A nanobody against the GST C-terminal domain of Arabidopsis elongation factor 1-gamma 1

The surface this nanobody covered was made of helices and neighbouring loops, with aromatic and aliphatic side chains lying among polar ones. It belonged to the GST C-terminal domain of probable elongation factor 1-gamma 1 from Arabidopsis thaliana. However reasonable they sound, the structures and binding effects here were all computed, and none was measured.

Here is the target sequence: SLIEYAQIEQWIDFSSLEIYASILRWFGPRMGFMPYSAPAEEGAISTLKRALDALNTHLTSNTYLVGHSITLADIITVCNLNLGFATVMTKKFTSEFPHVERYFWTVVNQPNFTKVLGDVKQTEAVPPI

And here is the starting nanobody: EVQLVESGGGLVQPGGSLTLSCAASGSSSTPLVMAWYRQAPGKKRELVAGIFIGGQALYMDSVKGRFTISRDNAKNSVYLQMNSLRAEDTAVYYCAALLGDGSIAPLYWGQGTLVTVSS

Co-folded model of the target and the binder:
């Protein structure tokens, strides 16, 4: 429906601007993509936590982001979360967002995602600077 | 043991194009990140572009719009299409990979391929 298309676009924008961008600002300096700054990293983590809190709240009563089945919103969001889970978001970090954890592992382990992403592993630690 | 082999470097005129290729061998898993770095004479090695296993790419500002990174996960290969080349792009280009296998592993590096942009 038109409402569902609007919701899908809103989630895609949220995922790109709040989740992916924050993860990149946290991960990027540690890989040499950009200069390291402790205040900038603190800001990125804070923004990411706010975004994950909002996502976690939504996922309390929803299996998927829009409607009752996987949409492009979920595909984009899980790919962006995978960047985080695989690099900077340790189990200690993600345990604060249990519905995001459930959602991520539920979706990423489905056959269509496994074909693209392989067997996803969560990082054991944040990469050193 | 993981080995990265770069190819495609060479001499090209300003405004020209080159495609760099890099294949990872000896890995049982698809690398989480593949990337191109470069080091010009007397300069520090710097990231040029990176691409994540799901296809998301990022670029340093000076190459945005001119360079395109892509990867073929079935071949564990990464490519850098370099267009509108400038003299300041002259450098040794290094392929790098992060396996993302759950450990804190450093980047694996290739030996480099020279790109010279000169008239």
């Amino acid at each position: 429906s038109l409402i569902e298309y609007a919701q899908i676009e809103q989630w895609i924008d949220f995922s790109s601007l709040e989740i992916y961008a924050s993860i990149l600002r946290w991960f990027g300096p540690r890989m040499g993509f950009m200069p390291y700054s402790a205040p900038a990293e603190e800001g990125a983590i804070s923004t990411l936590k706010r975004a994950l809190d909002a996502l976690n709240t939504h996922l309390t009563s929803n299996t998927y982001l829009v409607g009752h089945s996987i949409t492009l919103a979920d595909i984009i969001t899980v790919c962006n979360l995978n960047l985080g889970f695989a690099t900077v978001m340790t189990k200690k970090f993600t345990s604060e967002f249990p519905h995001v954890e459930r959602y991520f592992w539920t979706v990423v382990n489905q056959p269509n995602f496994t074909k693209v992403l392989g067997d996803v592993k969560q990082t054991e630690a944040v990469p050193p600077i | 043991e993981v080995q990265l082999v770069e190819s495609g470097g060479g001499l090209v005129q300003p405004g020209g194009s080159l495609t760099l290729s890099c294949a990872a061998s000896g890995s049982s898993s698809t690398p989480l990140v593949m990337a191109w770095y470069r080091q010009a004479p007397g300069k520090k090695r710097e990231l040029v572009a990176g691409i994540f296993i799901g296809g998301q790419a990022l670029y340093m500002d000076s190459v945005k719009g001119r360079f395109t990174i892509s990867r073929d996960n079935a071949k564990n290969s990464v490519y850098l299409q370099m267009n509108s080349l400038r003299a300041e792009d002259t450098a040794v280009y290094y392929c790098a990979a992060l396996l993302g296998d759950g450990s804190i592993a450093p980047l694996y590096w290739g030996q480099g391929t020279l790109v010279t942009v000169s008239s």

Residues are numbered sequentially along each chain, with no antibody scheme. At the start, the nanobody's CDR2 lay against the target's helices, while its framework residues Tyr37 and Leu47 met the backbone of target Met31 and the side of target Phe33, respectively. Each round was compared with the best design up to that point, which I'll call the parent sequence.

We begin with Gly102Tyr in CDR3, which came out behind in the prediction. The glycine had only brushed the target loop from Lys121 to Glu124, and the variant could not be placed reliably. A bulky ring may have fitted poorly there, or CDR3 may have needed glycine's flexibility.

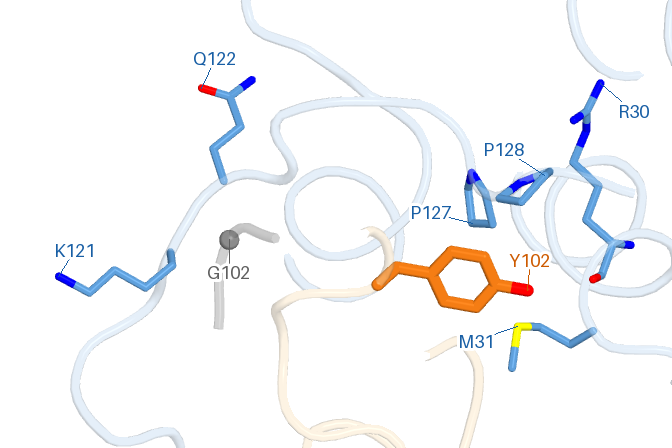
Gly102Tyr near target Met31, Lys121 and Gln122, with the old residue gray, the new one orange and the target blue, as in every close-up. Throughout, dashed lines are the polar contacts of just the one model drawn; the discussion ignores those that don't recur across predictions.

Leu58Ile, in CDR2, left the prediction essentially unchanged. Both isomers rested against target Leu24 and Phe33, so in this setting either shape seemed able to cover that hydrophobic patch. The parent sequence kept its leucine.

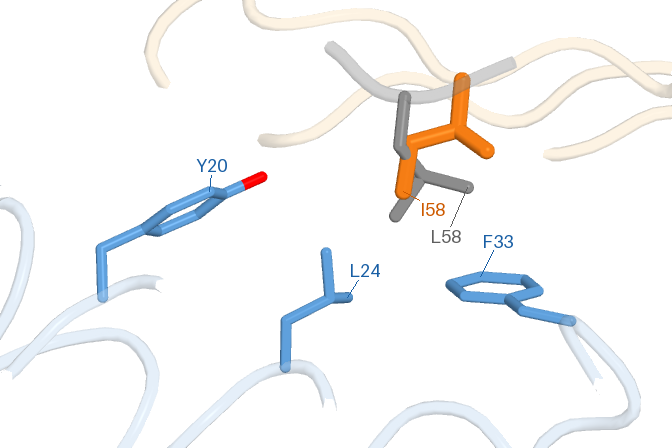
Leu58Ile beside target Tyr20, Leu24 and Phe33.

With Leu32Phe in CDR1, the modelled interface deteriorated. Leucine had leaned on Ala86 in a target helix, and the phenylalanine variant had no dependable binding geometry. Perhaps a rigid ring was too large so close to the helix.

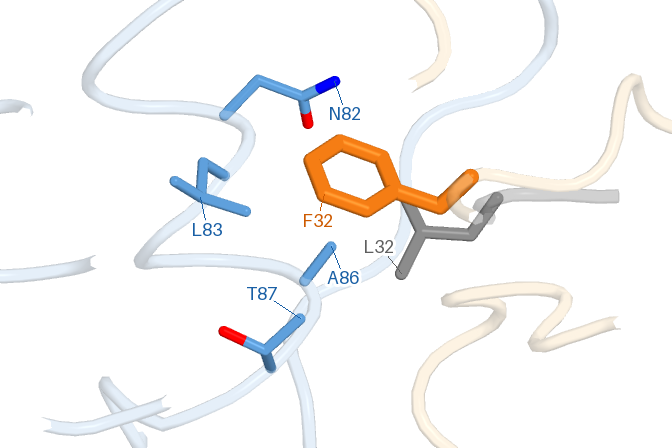
Leu32Phe with target Asn82, Leu83, Ala86 and Thr87.

Phe52Tyr, back in CDR2, underperformed in silico. The phenylalanine had nestled against target Phe27 and Leu83. No trustworthy pose emerged for tyrosine, but its added hydroxyl would plausibly be costly to bury between nonpolar neighbours.

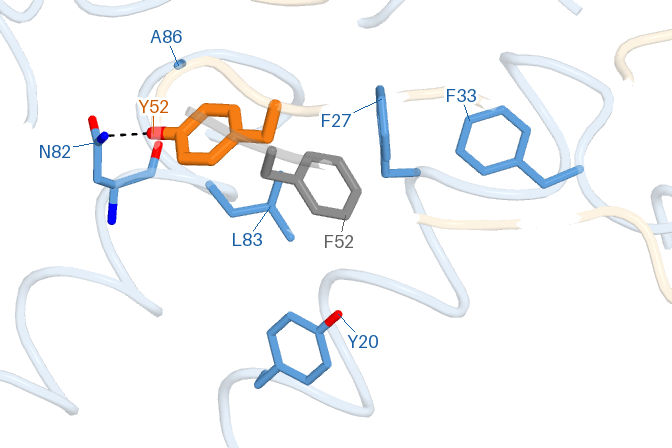
Phe52Tyr among target Tyr20, Phe27, Phe33 and Leu83.

The CDR3 mutation Leu98Pro came out far behind in the prediction. Leucine had contacted target Met31, and with proline the placement became uncertain. Proline restricts the backbone and lacks an amide hydrogen, so the damage may have extended beyond one contact to the shape of CDR3.

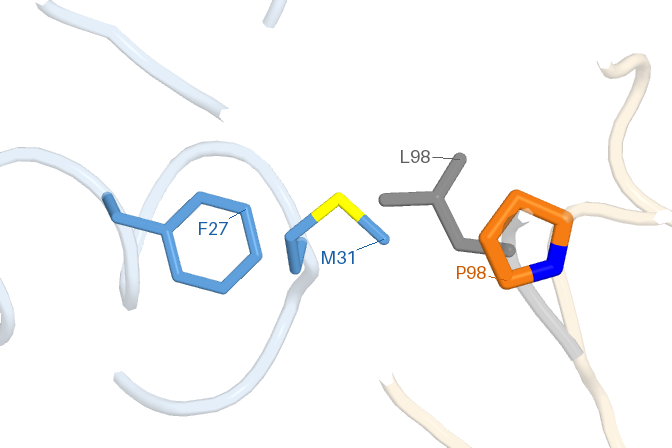
Leu98Pro next to target Phe27 and Met31.

Phe52Gly made the modelled interface deteriorate. It removed the whole side chain that had met target Phe27 and Leu83, and no convincing complex was found. An unfilled space and a looser CDR2 were both possible causes.

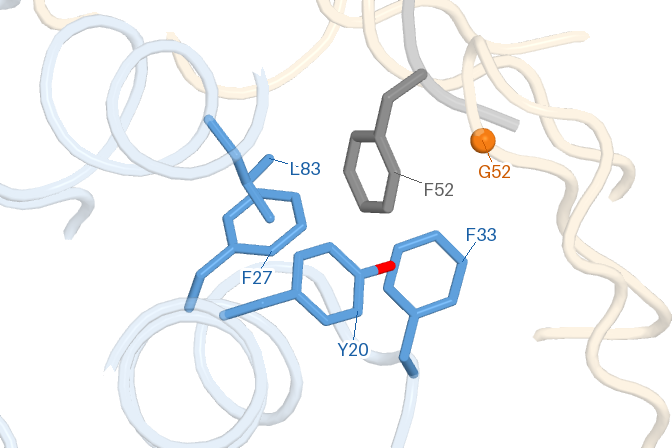
Phe52Gly facing target Tyr20, Phe27, Phe33 and Leu83.

Next came Gln56Ile in CDR2, which underperformed the parent sequence in silico. Glutamine had lain against target Tyr20, whereas the variant's position was unresolved. The site may have preferred a slender chain with a polar tip to a branched, wholly nonpolar one.

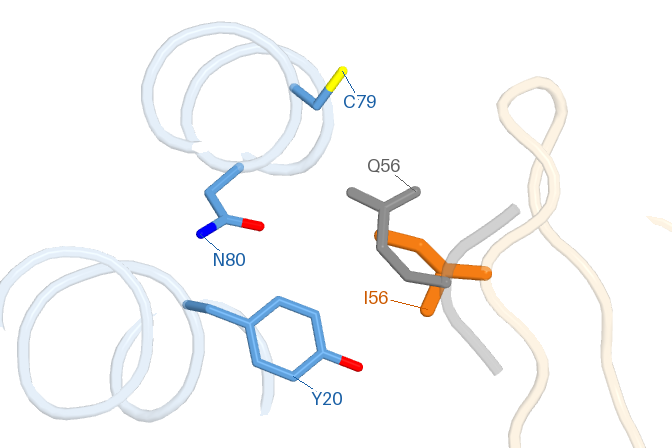
Gln56Ile near target Tyr20, Cys79 and Asn80.

Phe52Glu fell behind in the prediction. A carboxylate replaced the ring that had touched target Phe27 and Leu83. Without a reliable pose I can only infer the reason, but a charge would be poorly compensated for losing its water in such oily surroundings.

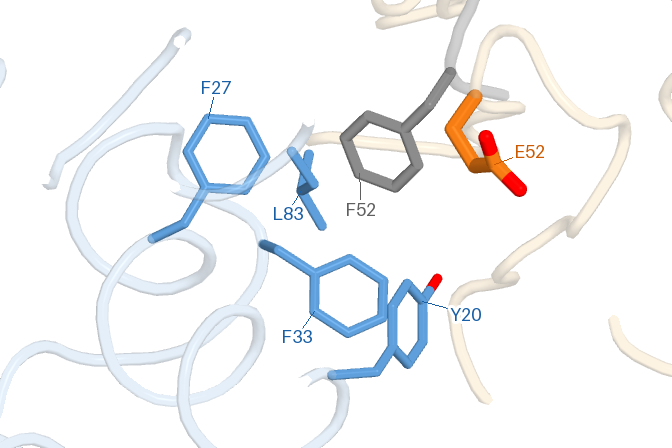
Phe52Glu with target Tyr20, Phe27, Phe33 and Leu83.

Leu32Gln came out about level with the parent sequence and was not carried forward. Glutamine met target Ala86 just as leucine had, suggesting that this contact cared more about size and flexibility than about polarity.

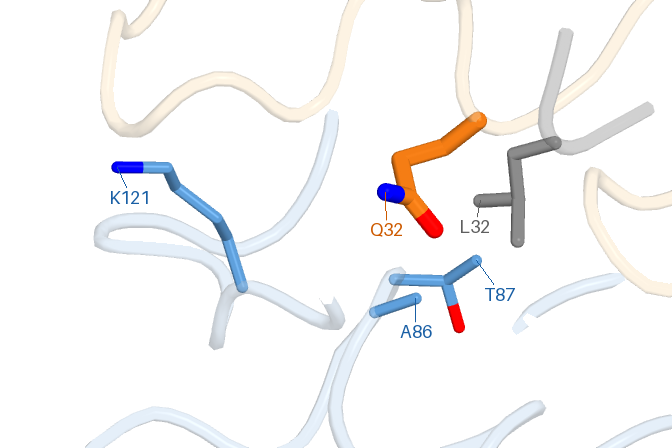
Leu32Gln beside target Ala86, Thr87 and Lys121.

In the round that tried Phe52Leu, the design underperformed in silico. Leucine was still hydrophobic, yet the variant gave no credible arrangement to replace the ring's contacts with target Phe27 and Leu83. Taken with tyrosine, glycine and glutamate, this suggested a need for a large, flat and entirely nonpolar side chain.

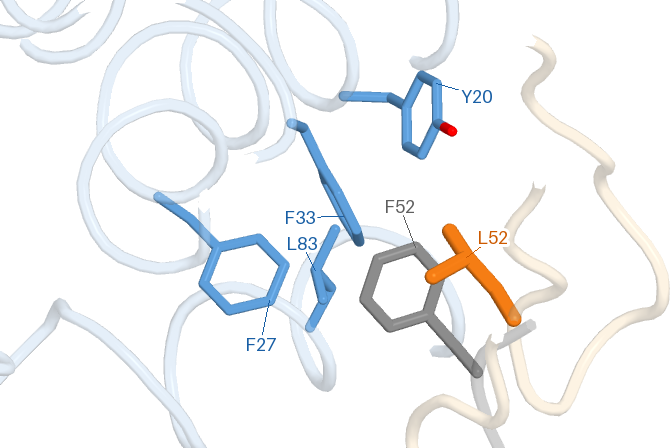
Phe52Leu amid target Tyr20, Phe27, Phe33 and Leu83.

With Gly54Leu in CDR2, the modelled interface improved, and the variant became the parent sequence. Glycine had merely grazed target Leu117, while leucine reached Ile76 and Cys79 on a target helix, probably burying hydrophobic surface that had gone unused. Elsewhere, binder Thr30 gained a hydrogen bond to the backbone of target Val116, and binder Phe52 picked up target Leu24 and Phe33. Binder Leu32 lost touch with target Ala86.

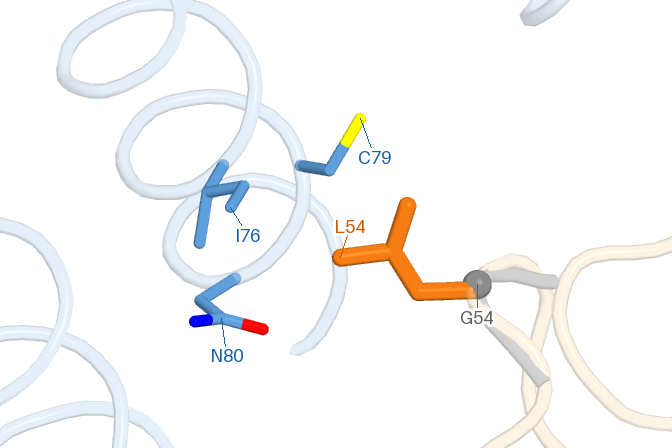
Gly54Leu with target Ile76, Cys79 and Asn80.

Ser103Pro in CDR3 came out far ahead in the prediction and was carried forward too. Serine had made no lasting contact. Proline sat against target Glu124, and its backbone formed hydrogen bonds with target Thr123 and the backbone of Glu124. Its ring may have held CDR3 in a shape suited to pairing with that loop.

Other contacts shifted as well. Binder Val33 and Ala105 now met target Met31 and Thr87, respectively, while binder Leu32 left target Leu83 and binder Gln56 lost a hydrogen bond to target Asn80.

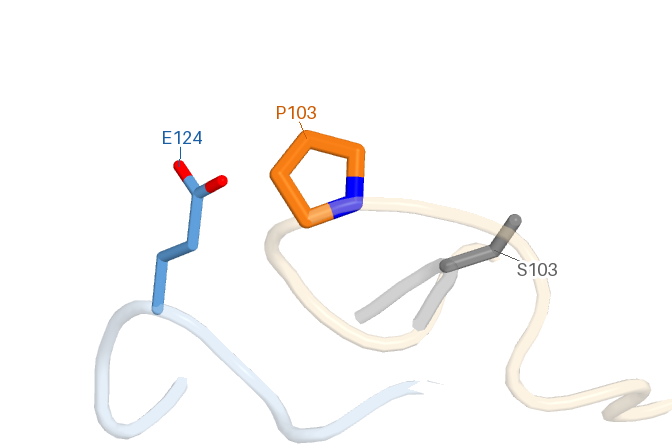
Ser103Pro alongside target Glu124.

Leu58Ile was then tried on this new parent sequence, and it underperformed in silico. Isoleucine still touched target Leu24 and Phe33, and binder Gln56 even regained its hydrogen bond to target Asn80, so the contacts did not explain the result. Notice that the same mutation had been neutral earlier: its effect depended on the rest of the sequence.

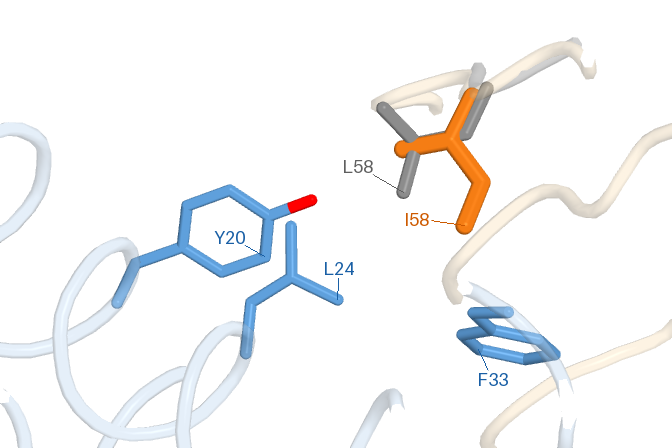
Leu58Ile in this background, with target Tyr20, Leu24 and Phe33.

For Leu107Trp in CDR3, the modelled interface deteriorated. Leucine by now only skimmed target Met31, whereas tryptophan pressed on both Met31 and Phe33. Binder Phe52 gained contact with target Phe27, but binder Val33 lost its hold on Met31. The large ring may have disturbed packing that was worth more than what it added.

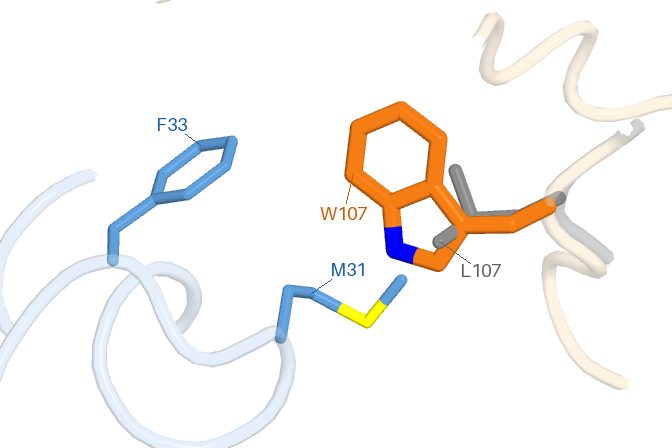
Leu107Trp near target Met31 and Phe33.

Gly100Asn, also in CDR3, outperformed the parent sequence in silico and was kept. Glycine had made only glancing contact with target Ala86 and Lys121. Asparagine lay against Lys121 and hydrogen-bonded to its backbone, plausibly adding an anchor on that loop.

Meanwhile, binder Leu32, Val33 and Ile53 gained contacts with target Ala86, Phe33 and Leu117, respectively. Binder Thr30 gave up a backbone-to-backbone hydrogen bond with target Val116, and binder Ala105 parted from target Thr87.

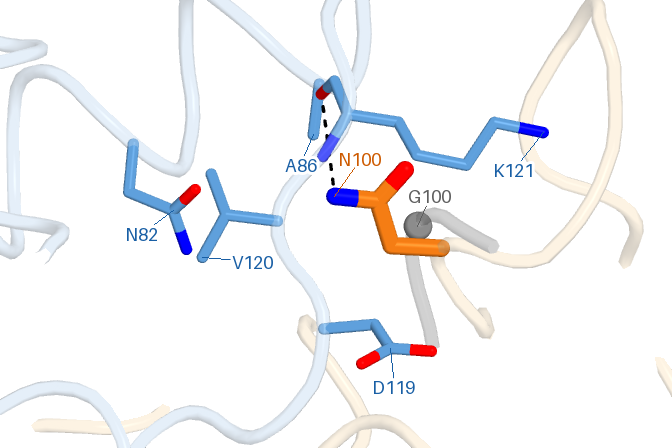
Gly100Asn among target Asn82, Ala86, Asp119, Val120 and Lys121.

Asn100Gln put the design far behind in the prediction. Glutamine kept the hydrogen bond to the backbone of target Lys121, but rested on target Ala86 instead. At target Met31, binder Leu107 gained contact and binder Val33 lost it. The extra methylene may have pushed CDR3 out of position, although these modest shifts hardly accounted for so large a drop.

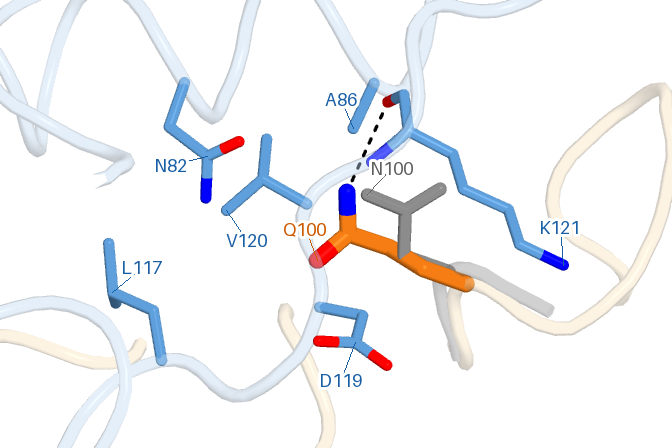
Asn100Gln with target Ala86, Leu117, Asp119 and Lys121.

Leu107Phe underperformed in silico. The ring settled on target Met31, which leucine had scarcely reached. As with tryptophan, binder Phe52 gained target Phe27 while binder Val33 lost Met31, suggesting that an aromatic residue here competed with Val33 for the same methionine.

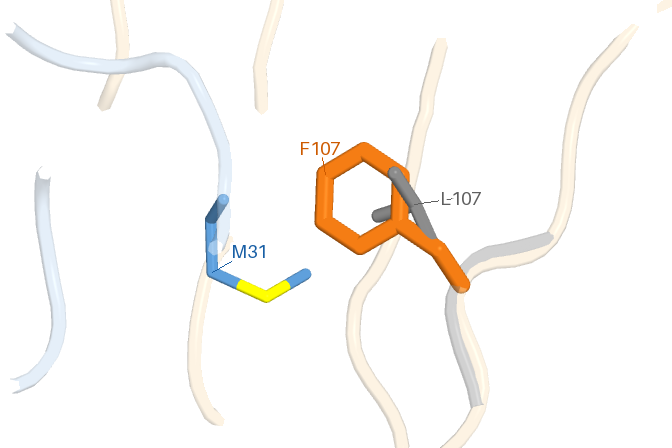
Leu107Phe beside target Met31.

The best design overall thus carried Gly54Leu + Gly100Asn + Ser103Pro. It came out far ahead of the start in the prediction, with a confidently modelled interface.

Its sequence was: EVQLVESGGGLVQPGGSLTLSCAASGSSSTPLVMAWYRQAPGKKRELVAGIFILGQALYMDSVKGRFTISRDNAKNSVYLQMNSLRAEDTAVYYCAALLNDGPIAPLYWGQGTLVTVSS

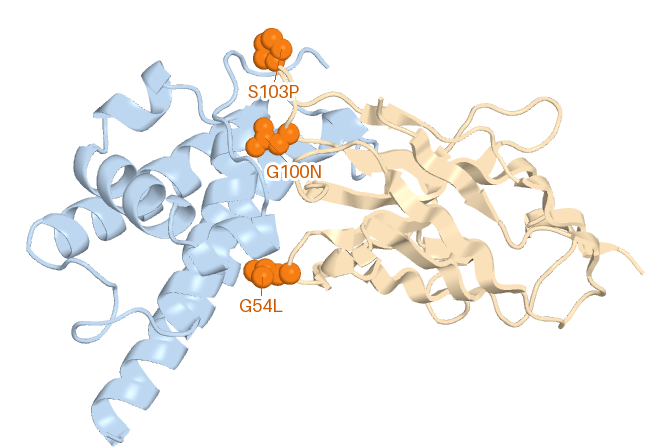
The whole complex, with the target pale blue, the nanobody pale orange and the side chains of Gly54Leu + Gly100Asn + Ser103Pro as orange spheres.

So what did this target want from a binder? Over the helices, the predictions favored well-fitted hydrophobic side chains in CDR2. Binder Phe52 met target Tyr20, Leu24, Phe33 and Leu83, supported by Ile53 on target Leu117, Leu54 on target Ile76 and Cys79, and Leu58 on target Leu24 and Phe33. Binder Gln56 supplied a polar edge, hydrogen-bonded to target Asn80 in the final model. Binder Val33, Tyr37 and Leu47 surrounded the target stretch from Met31 to Phe33.

Along the target loop from Asp119 to Pro127, the predictions favored hydrogen bonds involving the backbone, with a short amide at binder position 100, glycine at 102 and proline at 103. Binder Ser28 and Ile104 held the two ends of that stretch, though neither was varied.

On the binder, they disfavored every tested replacement for Phe52, aromatic rings at 32, 102 and 107, and isoleucine at 56 or, in the later background, at 58. The largest predicted penalties came from proline at 98 and from lengthening asparagine to glutamine at 100.